The most distinctive residue at this site is a loop phenylalanine on the target, a thioesterase domain-containing protein. The starting binder, an antibody Fv, surrounds it with aromatic rings. Every structure and outcome here is a prediction of interface quality, untested by experiment.

Target: MQHEGFAELVGFEIFPKSDGTSTGTLEVQKEHLNPNGVVHGGALFTLLDTCLGAALMQRLDTGEICATLQISMNFLKPVFTGTVECRAHVVSKGKRIGNVRGELYVGEKLVGTADGNFAIMQPSK

Starting Fv: VH: QVQLVQSGAEVKKPGASVKVSCKAFGYTFTEYFIHWVRQAPGQGLEWVGWISHDGDFTRYAQKFQGRVTMTRDTSISTAYMELSRLRSDDTAVYYCARHDFWLEGSPLDYWGQGTMVTVSS VL: DIQMTQSPSSVSASVGDRVTIACQASQSILNYLNWYQQRPGKAPQLLIYKASTLYSGVPSRFSGSGSGTDFTLTINSLQPEDFATYYCQQQYLGTFTFGGGTKLEIK

Predicted structure:
Amino acid sequence: MQHEGFAELVGFEIFPKSDGTSTGTLEVQKEHLNPNGVVHGGALFTLLDTCLGAALMQRLDTGEICATLQISMNFLKPVFTGTVECRAHVVSKGKRIGNVRGELYVGEKLVGTADGNFAIMQPSK
Amino acid sequence: QVQLVQSGAEVKKPGASVKVSCKAFGYTFTEYFIHWVRQAPGQGLEWVGWISHDGDFTRYAQKFQGRVTMTRDTSISTAYMELSRLRSDDTAVYYCARHDFWLEGSPLDYWGQGTMVTVSS
Amino acid sequence: DIQMTQSPSSVSASVGDRVTIACQASQSILNYLNWYQQRPGKAPQLLIYKASTLYSGVPSRFSGSGSGTDFTLTINSLQPEDFATYYCQQQYLGTFTFGGGTKLEIK
């Protein structure tokens, strides 16, 4: 599905589901690389942050929003080329905090993992 | 101490394939990329591609996409380049070279001796 | 693709001369530029990397300069062993391109 703003700038797509999962894809382009030719951790982090948040957003009540509190990411293998797939699922959702996990793949190879906490808020009426 | 030793010269007919080997000595093979660079007789150097340190990623120059496959076997510290559907203009010396991709801006510091591939009918 | 243009394609010079060789990239490559020397019948040998860093064991008469799109290799006080072909090579954003080479011949 089309995404907007920063996701469009980076150039990935996110596909959330109502069951508390989400996937996302980033096709590696030159703009994603550091000068040494490795996919920038920031590009991978942005894909992952958005994908994790999207999974949690599907579990929120009308009028609720979420915002990132903390994400711990492990970069297990460098990425150079190909398509990066993020797979995210909600682990736990309370009133004020959602915990979401994600993995990054290139093909069948696991290239990263993450565990994140998101604030759940309801803006003033 | 660091050395890359390549397989011997090959003579092939058009339409055939060739597989050149590059055996590494004197360093930790799995910490370095291997590049392949060719040079037609009397011509300049032309980059063919690289294979990552673990073999999980490759990148090929556009003109070789679909005809070149790079692999490596870590158990014998050897990299391979296979070029298919050979043409007479593939006649060249093929070099392997190592690359410490982890050091920012590091170059192709050690090269193999080259392997002459001659494609003629 | 990033194109690398070397000039001149050949140069004749005498022992003791100062020679400069130019290399131009079709877009900025920062300082991701290397220089190699190739003697006839031999594999290329690294001279300079990151535009200006002299590789270990290379004589100080070799120097490199430039950044962005324009780069120069300079050889001060040519020696007989310096008559060879010289190549620049870029490695920006994980891409690799060689210049066409400059043949340095004895006058």

H: and L: mark the heavy and light chains, and target residues have no prefix. Numbering is sequential along each chain, without an antibody scheme.

That phenylalanine, F80, initially meets H:F33, H:W50, H:F57 and H:F101. Nearby, H:D56 forms a salt bridge with K77, while the light chain gathers around P35 on another loop.

## Variant 1: H:R59

H:R59->I, in CDR-H2, is predicted to strengthen binding. The arginine only grazes L33, whereas isoleucine rests against T81, plausibly because a compact, branched hydrocarbon suits threonine's methyl group. Although the backbone hydrogen bond from H:G105 to N36 disappears, this variant becomes the parent sequence.

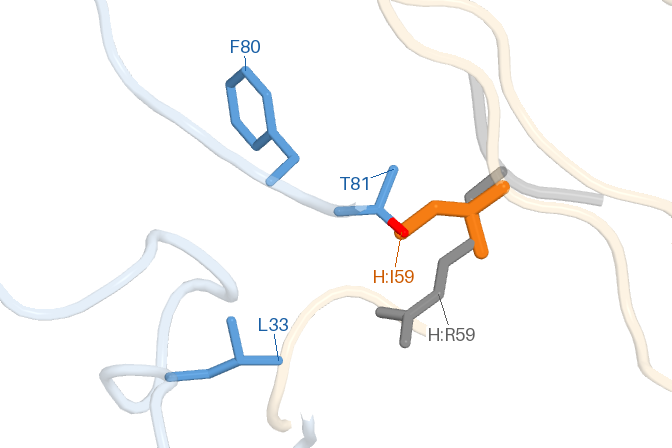
H:R59->I near L33, F80 and T81, with the old side chain gray, the new one orange and target residues blue. Each close-up shows one of several predicted models, with close polar atoms joined by dashes; a bond that most other predictions lack is treated as absent in the text.

## Variant 2: H:D54, H:F101 and H:G105

Combining H:D54->Y, H:F101->L and H:G105->T scores far below the parent sequence. In the parent, H:D54 pairs with K77, H:F101 lies against N36, V38 and F80, and H:G105 skims N36. The variant cannot be placed reliably, so its contacts are unknown and no single mutation can be blamed. All are discarded.

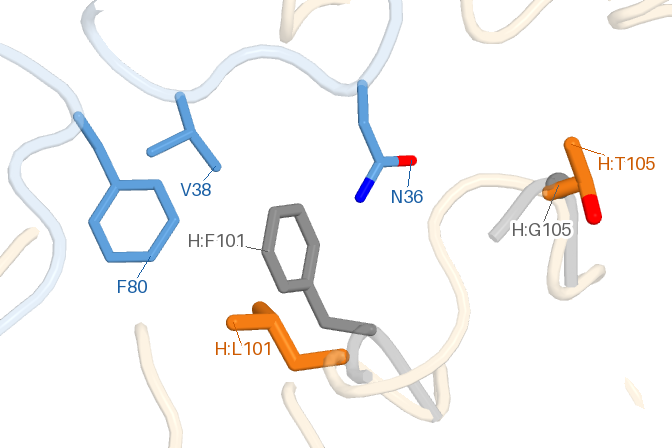
H:F101->L and H:G105->T laid onto the parent's pose, beside N36, V38 and F80.

## Variant 3: L:Y32

With L:Y32->R in CDR-L1, predicted affinity is essentially unchanged. Tyrosine leans on P35, while arginine hydrogen bonds to the P35 backbone and to N36. Exchanging ring packing for polar contacts looks like an even trade, and the parent sequence keeps tyrosine.

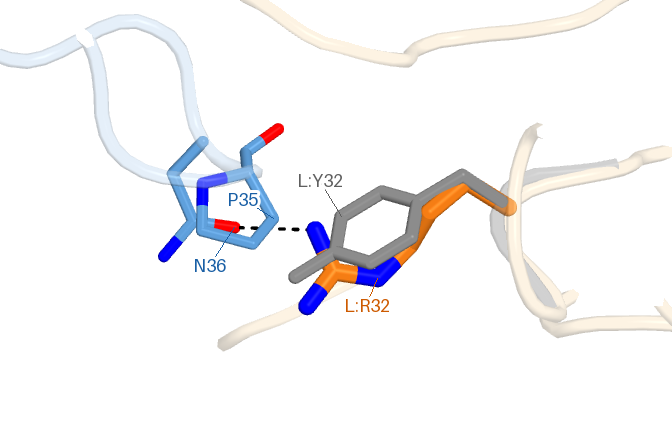
L:Y32->R beside P35 and N36.

## Variant 4: H:F101

H:F101->T, in CDR-H3, is predicted to destabilize the complex severely. No dependable binding geometry emerges. A small, polar threonine probably cannot cover the surface that phenylalanine spans across N36, V38 and F80, and the mutation is dropped.

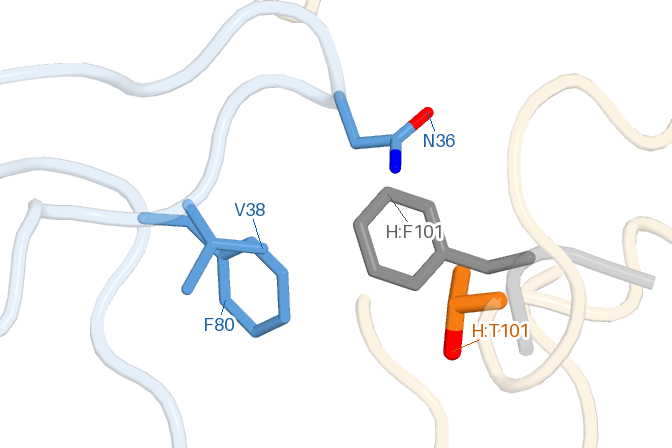
H:F101->T with N36, V38 and F80.

## Variant 5: H:H99, L:L30 and L:Y32

When H:H99->F, L:L30->E and L:Y32->R arrive together, predicted affinity rises. L:R32 preserves packing against P35 and adds a hydrogen bond to N36, while L:E30 retains little of leucine's contact with P35. Neither residue at H:99 touches the target consistently.

Arginine alone was neutral, so the gain presumably involves the other mutations or the combination, but the contacts do not show how. All three enter the parent sequence.

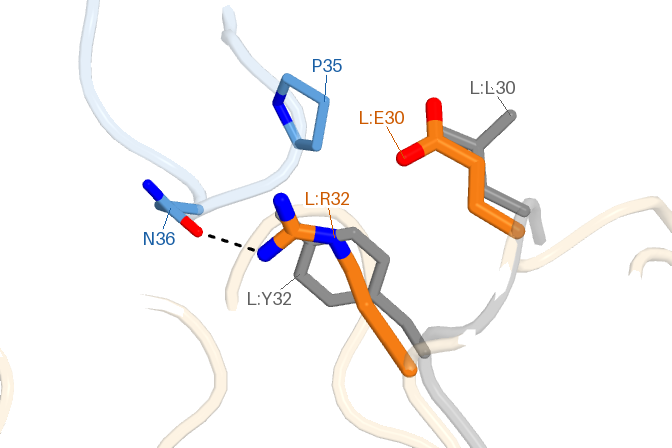
L:Y32->R and L:L30->E around P35 and N36.

## Variant 6: H:H53

H:H53->Y, in CDR-H2, scores above the parent sequence and is carried forward. Histidine has no persistent target contact, and tyrosine merely brushes P78. Elsewhere, H:D56 gains packing against K77 and H:W102 leaves P78. The benefit may therefore be indirect, through how the loop settles.

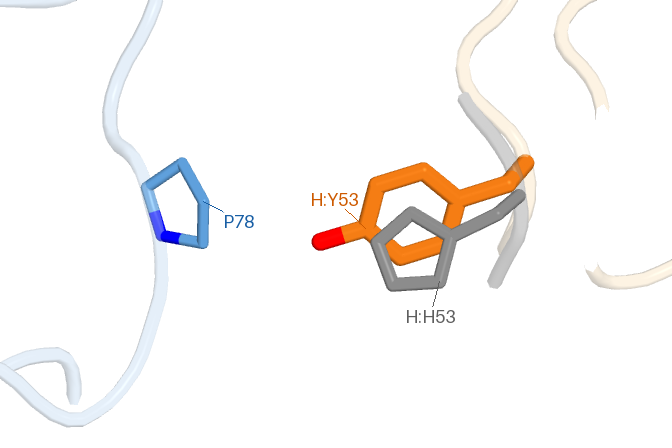
H:H53->Y next to P78.

## Variant 7: H:F57

H:F57->K, also in CDR-H2, is predicted to weaken binding sharply. Phenylalanine covers V79, F80 and V106. Lysine keeps F80 and hydrogen bonds to T81 but abandons both valines, and packing is also lost between H:D56 and K77 and between H:I59 and T81. A flexible, charged chain seems poorly suited to this greasy patch, and the parent stands.

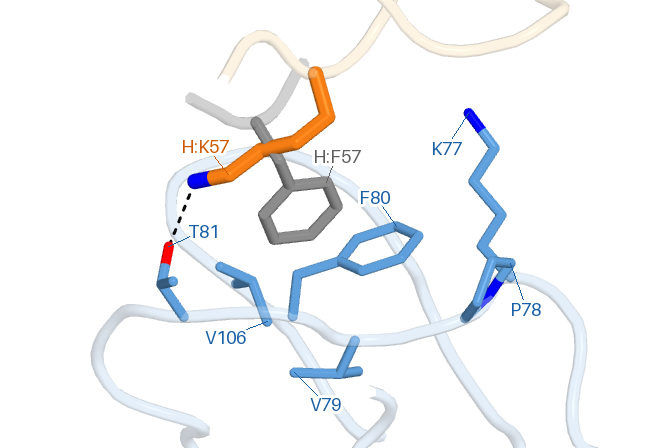
H:F57->K beside the K77 to T81 loop and V106.

## Variant 8: H:F33

After H:F33->Y in CDR-H1, predicted affinity falls steeply. Either ring contacts F80, and the only contact lost is between L:L93 and target L33. The hydroxyl may be awkward to accommodate, but the contacts do not explain so large a drop. Phenylalanine stays.

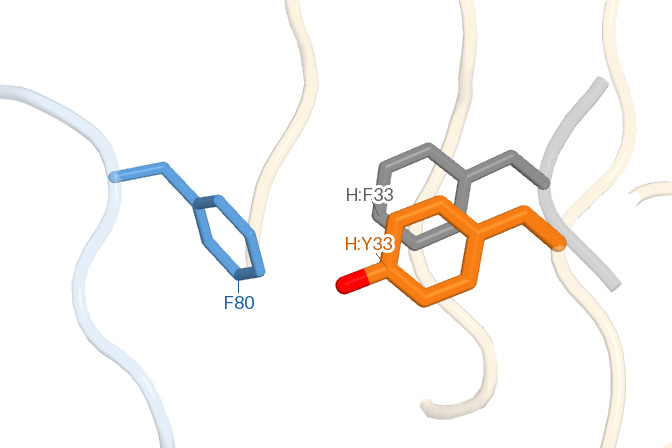
H:F33->Y against F80.

## Variant 9: H:D56, H:F57 and H:I59

The CDR-H2 combination H:D56->L, H:F57->M and H:I59->L scores below the parent sequence and is set aside. H:M57 and H:L59 keep their predecessors' partners, H:W50 gains T81, and H:S52 and H:Y53 gain F80. However, H:L56 offers only nonpolar contact with V106 and K109, where aspartate formed salt bridges with K77 and K109. Lost charge pairing could outweigh the added packing, though this variant cannot isolate it.

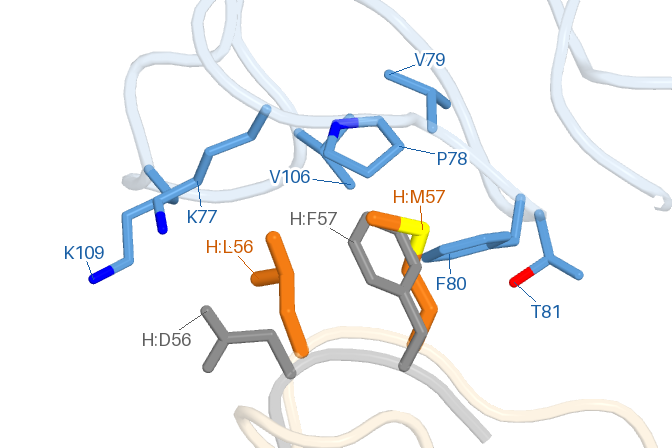
H:F57->M and H:D56->L with the K77 to T81 loop, V106 and K109.

## Variant 10: H:F57

On its own, H:F57->M scores far below the parent sequence, which is retained. Methionine now reaches F80 but neither valine, and H:D56 stops packing against K77. The same mutation fared less badly in variant 9, suggesting that this flexible side chain's fit depends on its neighbors.

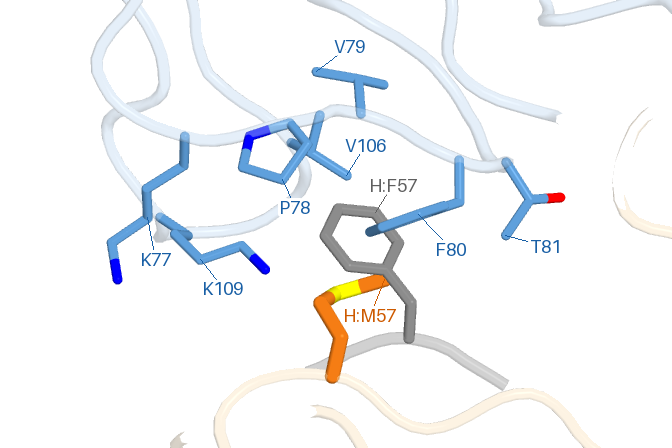
H:F57->M near the K77 to T81 loop, V106 and K109.

## Variant 11: H:T28, H:F57 and H:F101

Together, H:T28->D, H:F57->Y and H:F101->L are predicted to destabilize the complex greatly. H:28, in CDR-H1, has no lasting target contact either way. H:Y57 holds F80 but trades the valines for T81, while H:L101 keeps V38 and F80 but releases P78.

H:Y53 and H:W102 take up P78, yet H:D54 and H:D56 both lose their salt bridges to K77. The cost cannot be assigned to one mutation, and none is kept.

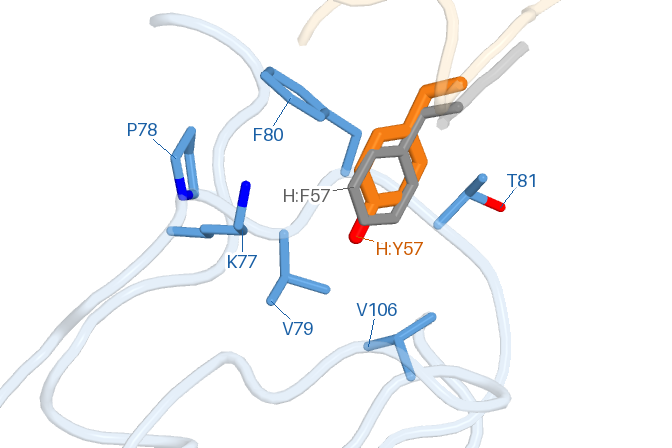
H:F57->Y alongside the K77 to T81 loop and V106.

## Variant 12: H:W50, H:D56 and H:F101

With H:W50->F, H:D56->W and H:F101->M, predicted affinity falls dramatically. These mutations alter two rings bordering F80 and put a bulky indole in place of the acid that pairs with K77 and K109. Any of them could hurt, but the modelled complex is too uncertain to interpret. The parent sequence is unchanged.

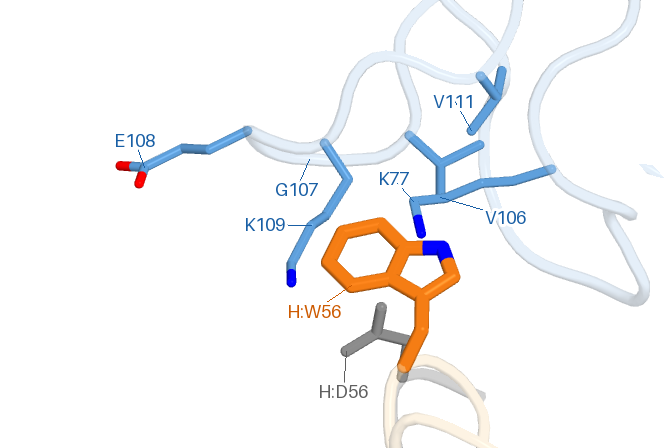
H:D56->W among K77, V106, G107, E108, K109 and V111.

## Variant 13: H:F57

H:F57->V is predicted to weaken binding and is not adopted. Valine touches F80 but misses V79 and V106, while K77 loses its salt bridge to H:D54 and its packing with H:D56. Hydrophobicity alone appears insufficient without the phenyl ring's reach and shape.

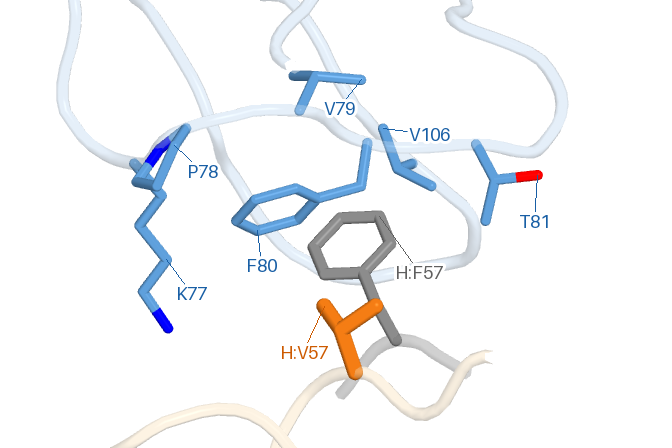
H:F57->V facing the K77 to T81 loop and V106.

## Variant 14: H:F101

H:F101->Y scores below the parent sequence. Tyrosine still meets V38, P78 and F80, although L:L93 loses target L33. Placing a hydroxyl in nonpolar surroundings may carry a desolvation cost, which the contacts alone cannot establish. The parent keeps phenylalanine.

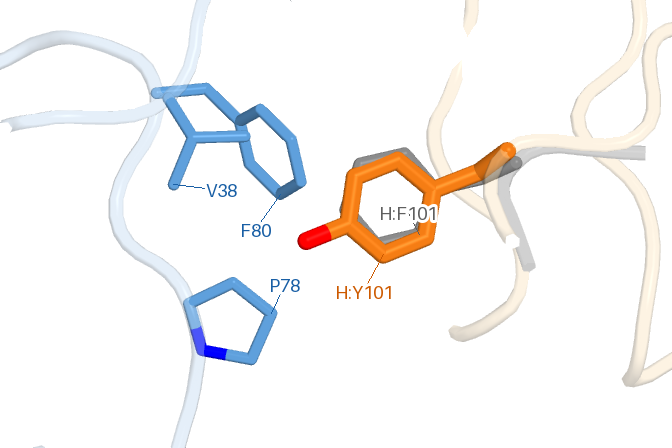
H:F101->Y with V38, P78 and F80.

## Variant 15: H:I59

H:I59->S is predicted to destabilize the complex. Serine hardly reaches T81, and H:F101 slips off P78. As in variant 1, a medium-sized hydrophobic side chain seems to suit this spot, and isoleucine remains.

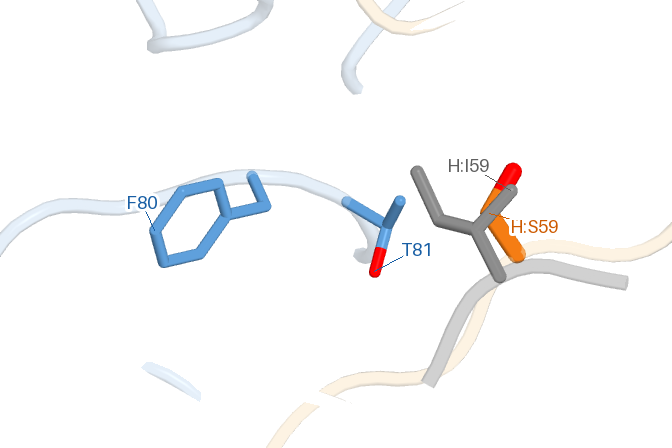
H:I59->S beside F80 and T81.

## The final design and what the target favors

The best design is variant 6, which scores far above the start and has a confidently predicted interface. It carries H:H53->Y, H:R59->I, H:H99->F, L:L30->E and L:Y32->R.

Final Fv: VH: QVQLVQSGAEVKKPGASVKVSCKAFGYTFTEYFIHWVRQAPGQGLEWVGWISYDGDFTIYAQKFQGRVTMTRDTSISTAYMELSRLRSDDTAVYYCARFDFWLEGSPLDYWGQGTMVTVSS VL: DIQMTQSPSSVSASVGDRVTIACQASQSIENRLNWYQQRPGKAPQLLIYKASTLYSGVPSRFSGSGSGTDFTLTINSLQPEDFATYYCQQQYLGTFTFGGGTKLEIK

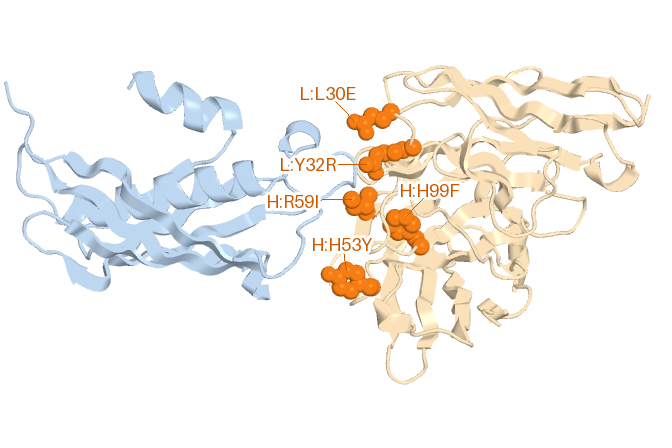
The final complex, with the target pale blue, the binder pale orange and side chains that differ from the start as orange spheres.

The predictions favor an aromatic enclosure for F80, built from H:F33, H:W50, H:F57 and H:F101. H:F57 extends it to V79 and V106, and H:F101 to V38 and P78. Around that core, the preferred design has hydrophobic H:I59 against T81, with the acids H:D54 and H:D56 pairing with K77 and H:D56 also with K109.

On the other loop, L:R32 and L:Y92 sit against P35, while L:L93 contacts target L33 and makes a backbone hydrogen bond with P35. L:32 accepts either tyrosine or an arginine that hydrogen bonds to N36.

The models chiefly disfavor replacing the core phenylalanines with smaller, flexible or charged residues, and even tyrosine scores lower at H:33 and H:101. They also argue against serine or arginine at H:59 and, more tentatively because it was only tried in combinations, against removing the acids that face the lysines.